Q: The starting design is a 78-residue minibinder against an acyl carrier protein from Actinomycetes.

Target: MMSAQSTTRQGPPGPDPDDRTDAVTRAEAEARILGEVTELLREVIGEEYVVDMEITMATSFNQDLELESIEFVALADRLRGRYGEAVDFVGLLADMDVDQVINMRVGEVVHFIVDSLPTLAPAGSA

Starting binder: NFNFSSAEGRREYLEKIRELIRLAEELAKKSKDGKKIRDSKLVITFLRPLEYFFNEAAVKVVNKVEKYIEEKRAEAAA

This is the structural model for those sequences.
């Protein structure tokens, strides 16, 4: 997509935001993963409970979705099945305080999946 | 800590998880505060997947949840 002129001759496209370039690429990966996580959530919760709700990175599992334990187990199992054992939710929980987990949002799971899979950034080898 | 190489160690681990779930259920039953009920139920949501994982990360989660539950039980007793 980028013109060939902007890639080789200028190394970095100026001192501009390498972080912002990564953020844009990361945002695209996050949007894709959010869509996939949202589909799995609909399967677990039931379509009627989410038909009127937009699930976003800010949606809270506890406060907005009110997931019960069996639903969360089902979600965790489906995510592991879709993305493989690299998506280790027990490891994620081990690094969080209980209060952080109580307030966990969909976006934190999305970030975790993005960080766990090499399919996201430069190669797009999804 | 649990010895997952032995059947006894695996049983002790599972019994600990079940005990913590029972205690969280008791916290939810005793509370009249909707937030505390929801938080207790969410703790149970964490514990159930751990029945399928016998590793150090799972033990860390179990230990953190145990401390959290003991703290909340002490608060409820006061």
């Amino acid at each position: 997509m980028m013109s060939a002129q902007s890639t080789t001759r200028q190394g970095p496209p100026g001192p501009d935001p390498d972080d912002r370039t990564d953020a844009v690429t990361r945002a695209e990966a996050e949007a894709r993963i959010l869509g996939e996580v949202t589909e799995l959530l609909r399967e677990v919760i039931g379509e009627e409970y989410v038909v009127d709700m937009e699930i976003t990175m800010a949606t809270s599992f506890n406060q907005d979705l009110e997931l019960e334990s069996i639903e969360f187990v089902a979600l965790a199992d489906r995510l592991r099945g879709r993305y493989g054992e690299a998506v280790d939710f027990v490891g994620l929980l081990a690094d969080m305080d209980v209060d952080q987990v109580i307030n966990m949002r969909v976006g934190e799971v999305v970030h975790f999946i993005v960080d766990s899979l090499p399919t996201l950034a430069p190669a797009g080898s999804a | 800590n649990f010895n997952f190489s032995s059947a006894e160690g695996r049983r002790e681990y599972l019994e600990k998880i079940r005990e913590l779930i029972r205690l969280a259920e008791e916290l939810a039953k005793k509370s009249k505060d909707g937030k505390k009920i929801r938080d207790s139920k969410l703790v149970i949501t964490f514990l159930r997947p751990l029945e399928y994982f016998f590793n150090e990360a799972a033990v860390k989660v179990v230990n953190k949840v145990e401390k959290y539950i003991e703290e909340k039980r002490a608060e409820a007793a006061a």

How does it sit on the target?

A: The complexes are computer models, so every structure and binding outcome here is a prediction rather than a measurement. On the binder's second helix, L42 lies against target N62 and I102, T45 against target E68, S69 and F72, and F46 against target V101. The third helix runs along the target from V90 to I102.

Q: Round 1 makes the binder mutations L42→A and F46→P. What happens?

A: The modelled interface deteriorates sharply. Both side chains shrink where they meet target N62, V101 and I102, and proline can disrupt a helix. The variant has no reliable placement, so either explanation is an inference.

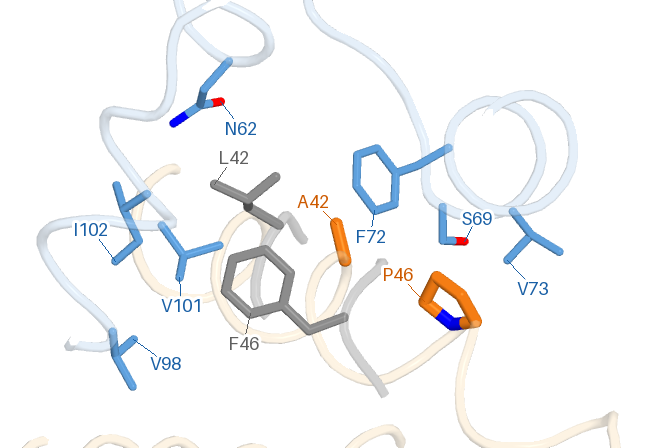
L42→A and F46→P overlaid on the earlier pose near target N62, V101 and I102, with old side chains gray, new ones orange and target residues blue. Throughout, dashed lines are the polar contacts of just the one model drawn; a bond that most other predictions lack is treated as absent in the text.

Q: What about V61→I in round 2?

A: It is predicted to diminish binding. Binder V61, on the third helix, rests against target L93 and A94. Isoleucine's contacts are uncertain, but its extra carbon may crowd a snug fit.

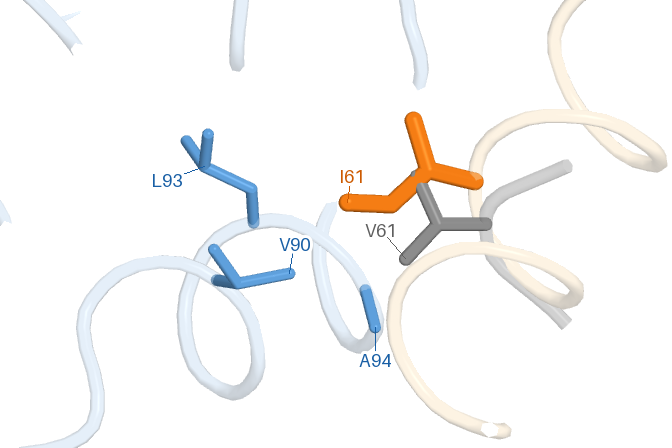
V61→I beside target V90, L93 and A94.

Q: How do K60→V and K64→S fare in round 3?

A: They bring a large predicted loss. Binder K60 touches target A94, while binder K64 hydrogen-bonds to the backbone of target A94 and M96. The new arrangement is unclear, though serine is probably too short to keep those bonds.

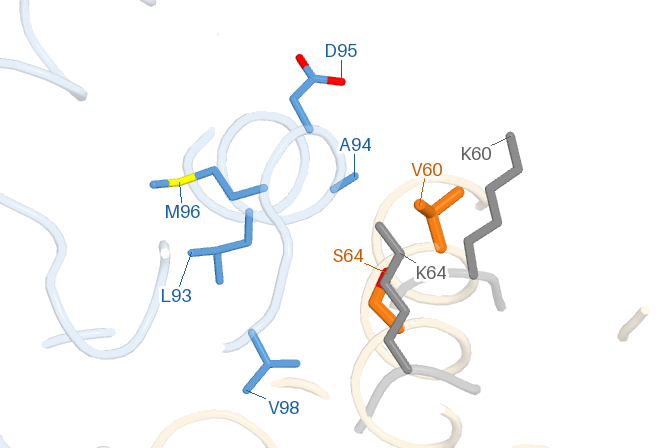
K60→V and K64→S near target A94, D95 and M96.

Q: Round 4 tries Y68→M. What follows?

A: This is expected to be a much weaker binder. The tyrosine, on the third helix, covers target V98 and I102. Methionine cannot be placed with confidence, and its flexible chain may be a poor substitute for a broad ring.

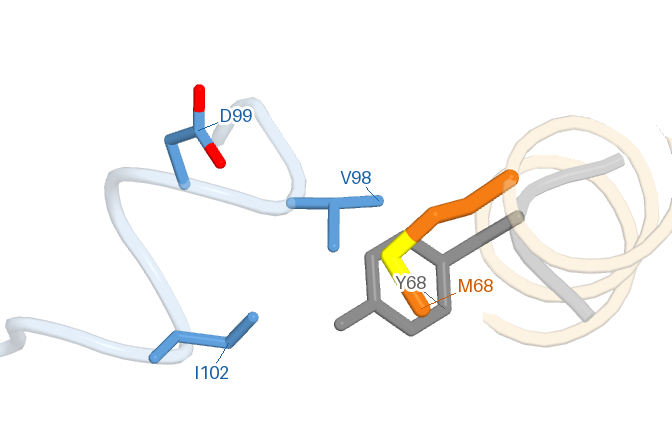
Y68→M near target V98, D99 and I102.

Q: And N55→W with A57→T in round 5?

A: The pair is predicted to destabilize the complex greatly. Binder N55, in a loop, only grazes target V90, while binder A57 sits against it. Added bulk at either position could obstruct the fit, but no dependable model shows how.

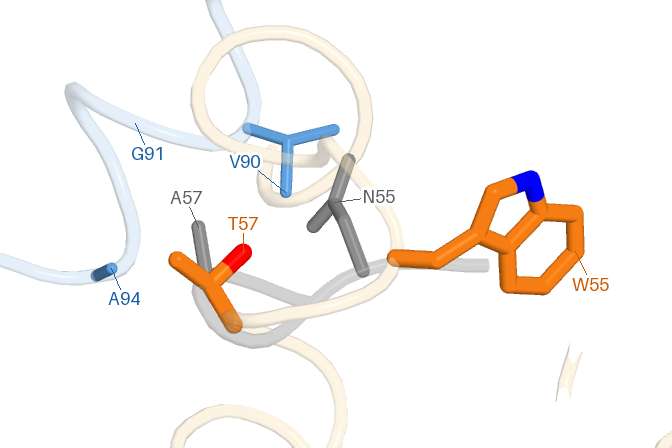
N55→W and A57→T overlaid on the earlier pose, near target V90, G91 and A94.

Q: Round 6 combines L42→F and A58→R. How does that go?

A: The predicted loss is large, and the binding geometry is unresolved. A ring replaces the leucine beside target N62 and I102, and a long, charged side chain replaces an alanine that skims the nonpolar target V90. Their effects cannot be separated.

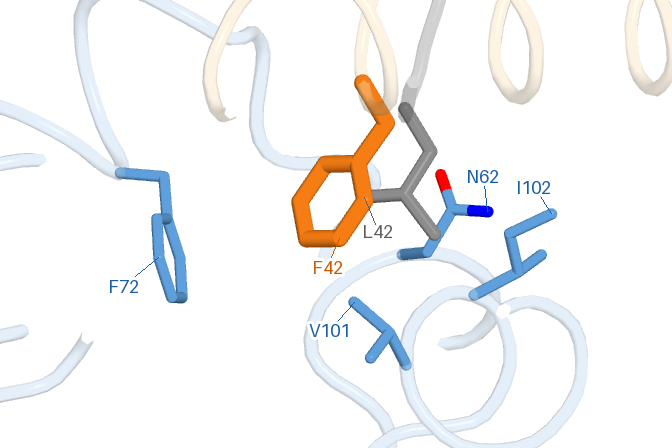
L42→F among target N62, F72, V101 and I102.

Q: What do D39→S and V61→L do in round 7?

A: The modelled interface deteriorates. Binder D39 touches target I102, and the replacements' contacts are unknown. As with isoleucine, leucine may be too big beside target L93 and A94, although the serine could also contribute.

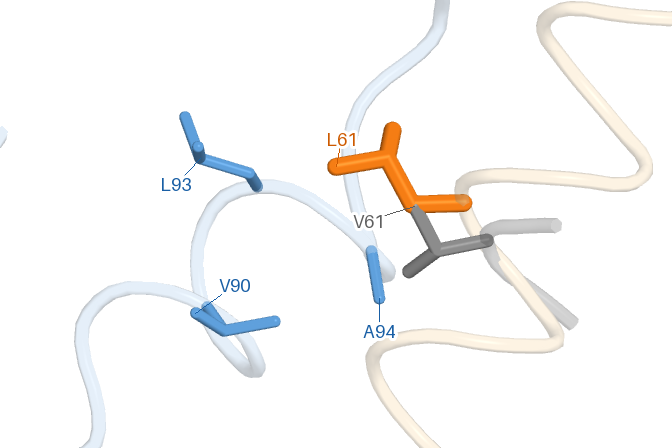
V61→L beside target V90, L93 and A94.

Q: Round 8 brings R38→K and L50→Y. What is the result?

A: They are predicted to diminish binding severely. On the second helix, R38 meets target N62 and L50 meets target V90. Lysine keeps the charge, whereas tyrosine adds bulk and a hydroxyl near a nonpolar surface, but without a trustworthy pose the cause stays open.

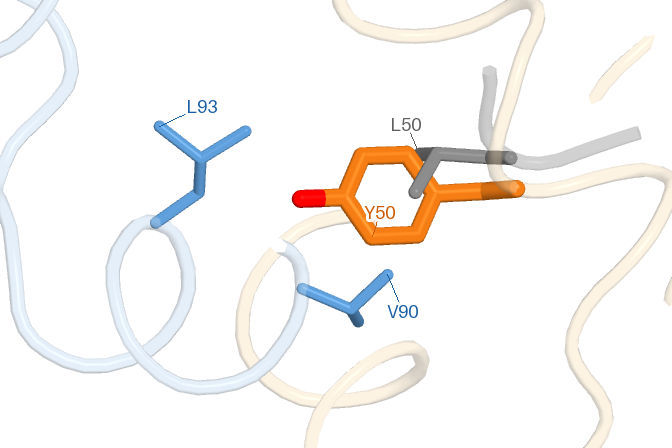
L50→Y near target V90 and L93.

Q: How about D39→V and A58→Y in round 9?

A: A much weaker binder is expected. The aspartate lies against target I102, and the alanine just reaches target V90. This variant has no settled position, and the old contacts do not explain the loss.

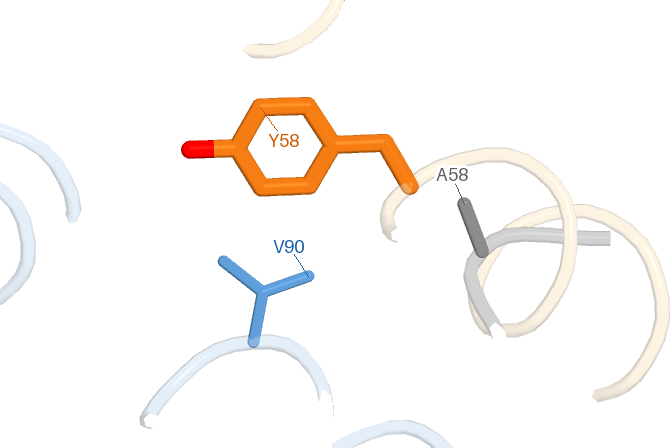
A58→Y beside target V90.

Q: Round 10 makes F46→E alone. What does it do?

A: It is predicted to destabilize the complex substantially. Binder F46 makes a hydrophobic contact with target V101. Glutamate's placement is uncertain, but it would probably give up that packing and be costly to bury.

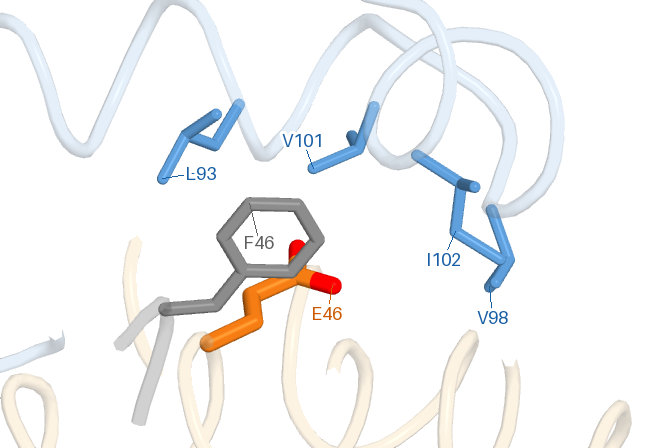
F46→E among target L93, V98, V101 and I102.

Q: And D39→T with A57→I in round 11?

A: The modelled interface deteriorates badly, so the start remains the best design so far. The original residues touch target I102 and V90, respectively. Isoleucine may not fit where alanine does, though the paired mutation and an unreliable pose leave that unproven.

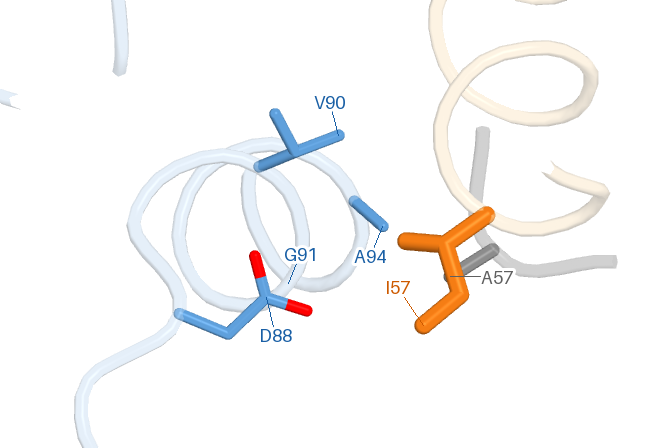
A57→I near target D88, V90, G91 and A94.

Q: Round 12 pairs D39→W with P49→F. What happens?

A: The modelled interface improves greatly, and both mutations carry forward in the best design so far. Binder P49 touches only target V73, whereas F49 nestles among target S69, F72, V73, A76, F89, V90 and L93. Filling this mostly hydrophobic patch plausibly helps, as may removing a proline from the second helix. Binder W39 merely brushes target I102, which the aspartate lay against, but neither mutation is tested alone. Elsewhere, binder Y52 gains contact with target I70, while binder R48 and L50 lose their packing against target S69 and V90, respectively.

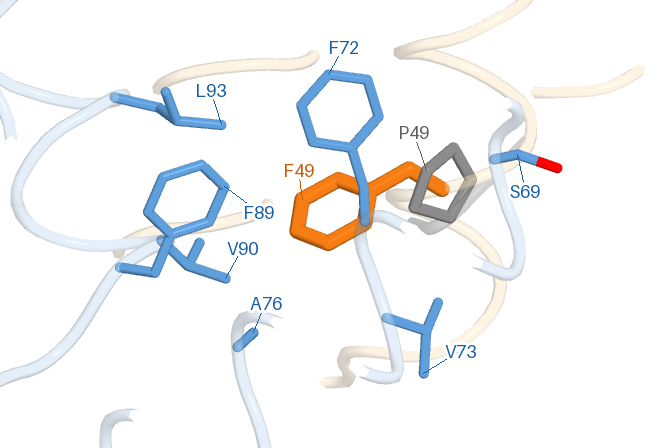
P49→F with the old binder overlaid on the new pose, among target F72, V73, A76, F89, V90 and L93.

Q: From that design, round 13 makes R48→M and F53→Y. How does it compare?

A: It shows a large predicted loss. Binder R48 now hardly reaches target S69, while the binder's loop residue F53 leans on target V90. Burying a new hydroxyl there could be unfavorable, but the variant's contacts are too uncertain to tell.

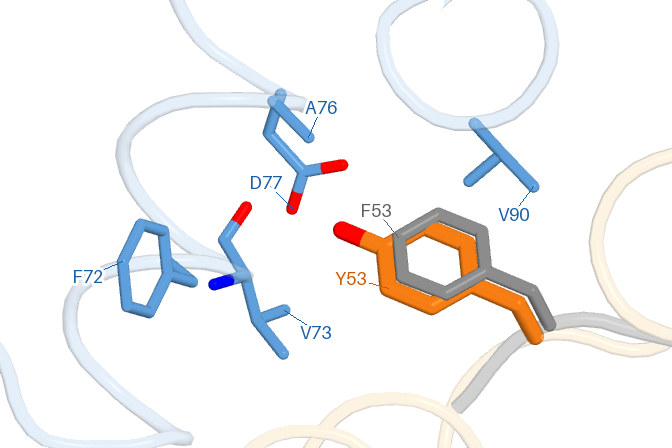
F53→Y overlaid on the earlier pose, near target V73, A76, D77 and V90.

Q: What comes of T45→Y and Y68→I in round 14?

A: They are predicted to diminish binding sharply. Binder T45 fits against target E68, S69 and F72, and binder Y68 now rests on target V98 and D99. No clear pose emerges; crowding at the first site and losing the ring at the second are both plausible causes.

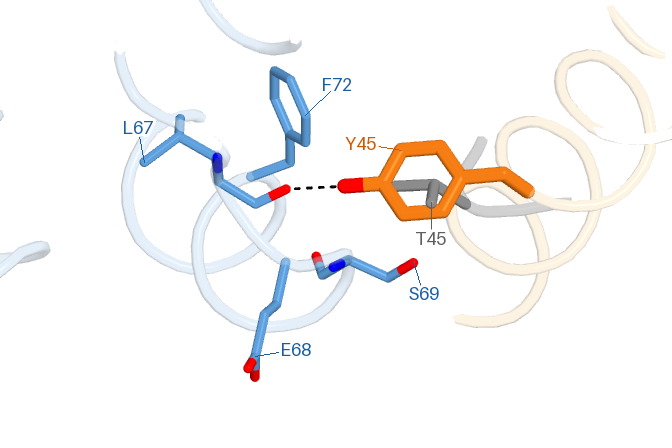
T45→Y beside target L67, E68, S69 and F72.

Q: Round 15 tries F53→L. How does it fare?

A: The variant is expected to bind far more weakly. Leucine is still hydrophobic, so the contact with target V90 may depend on phenylalanine's reach or flat shape. Where the leucine would sit is unclear.

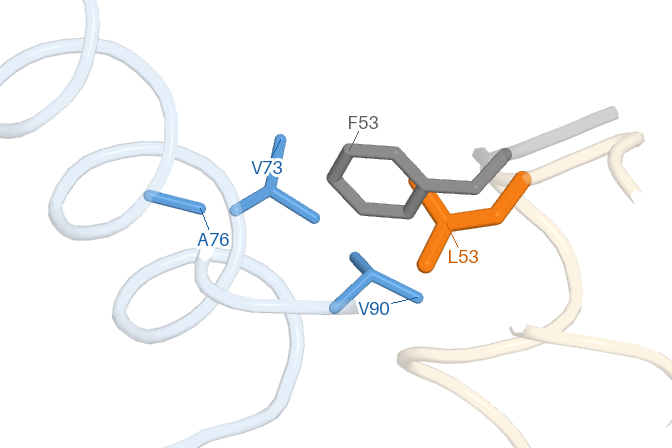
F53→L near target V73, A76 and V90.

Q: And A57→F with A58→I in round 16?

A: These are predicted to destabilize the complex severely, leaving no convincing placement. Binder A57 sits against target V90, with binder A58 at its edge. Every variant enlarging either alanine has fared much worse, suggesting limited room, although each carries two mutations.

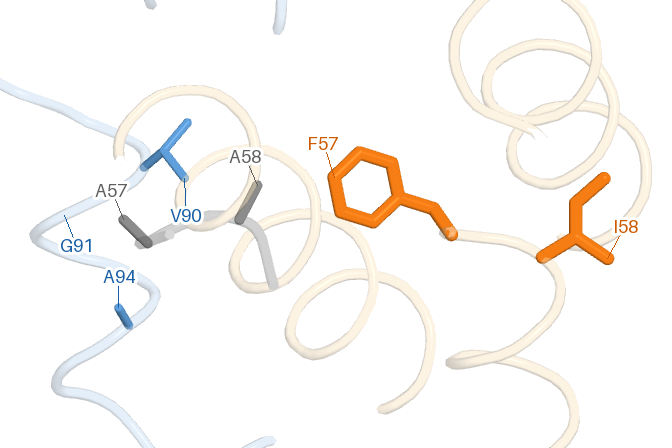
A57→F and A58→I overlaid on the earlier pose, near target V90, G91 and A94.

Q: Round 17 makes F49→I and Y52→I. What is the outcome?

A: The modelled interface deteriorates steeply. Binder F49 fills the patch around target F72, F89 and L93, and binder Y52 covers target I70 and V73. The new contacts are undetermined, but isoleucines probably cannot span as much surface as the rings.

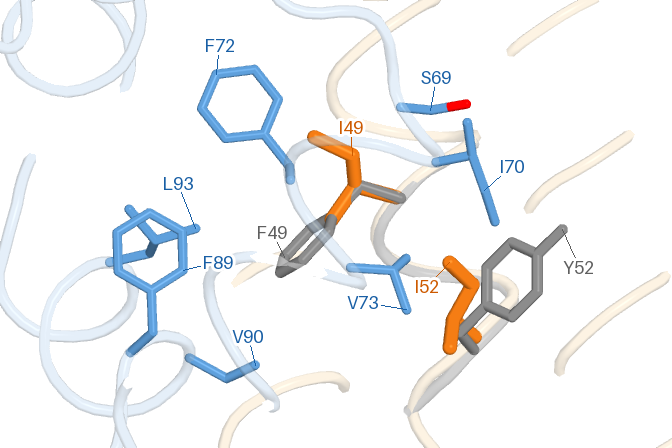
F49→I and Y52→I overlaid on the earlier pose, near target I70, F72, V73, F89 and L93.

Q: What does L42→Y do in round 18?

A: It is predicted to boost binding, and it is kept. Tyrosine meets target N62 and I102 just as leucine does, so the contact partners alone do not explain the gain. A ring with a polar tip may suit this mixed surface. The loss in round 6 could therefore reflect A58→R or phenylalanine's lack of a hydroxyl.

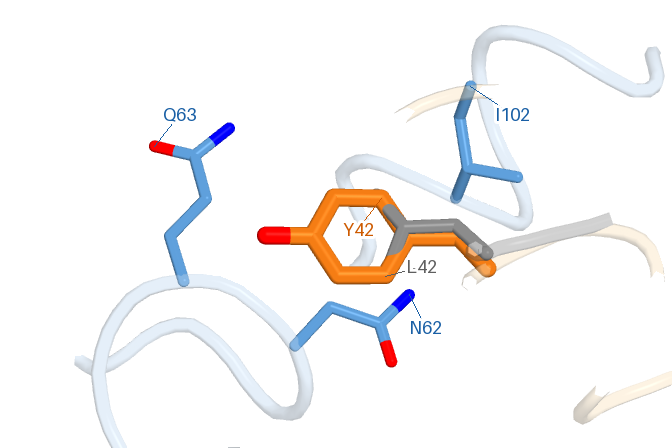
L42→Y beside target N62, Q63 and I102.

Q: Which design is best overall?

A: The one carrying D39→W, L42→Y and P49→F, a large predicted gain over the start, with a confidently modelled interface.

Final binder: NFNFSSAEGRREYLEKIRELIRLAEELAKKSKDGKKIRWSKYVITFLRFLEYFFNEAAVKVVNKVEKYIEEKRAEAAA

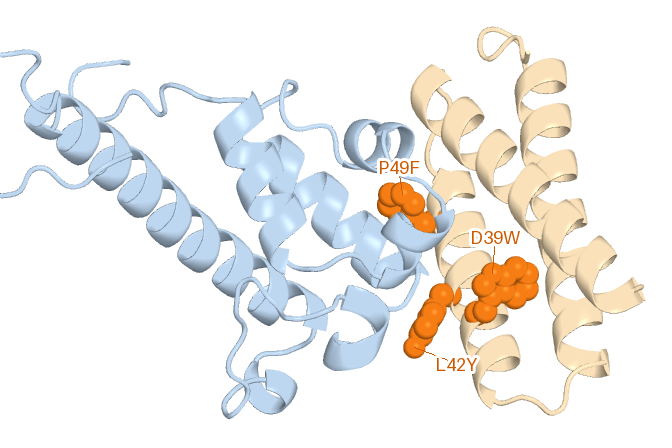
The whole final complex, with the target pale blue, the binder pale orange and the side chains from D39→W, L42→Y and P49→F as orange spheres.

Q: So what does this target want from a binder?

A: The predictions favor an aromatic face along the binder's second helix and the following loop. Binder F49 fills the hydrophobic patch around target F72, V73, F89 and L93, and binder F46 meets target F72, L93 and V101. Flanking them are binder Y42 on target N62 and I102, binder Y52 on target V73, and binder F53 on target V90. Binder W39 has no established role.

On the third helix, they favor compact A57 and V61 against target V90, L93 and A94. Longer binder side chains supply the hydrogen bonds, K64 to the backbone of target A94 and M96, and Y68 to target D99.

Single mutations in the binder argue against a negative charge at 46, extra bulk at 61, and trading the rings at 53 or 68 for nonaromatic chains. More tentatively, paired mutations argue against proline at 46 or 49, shortening K64, and enlarging T45, A57 or A58.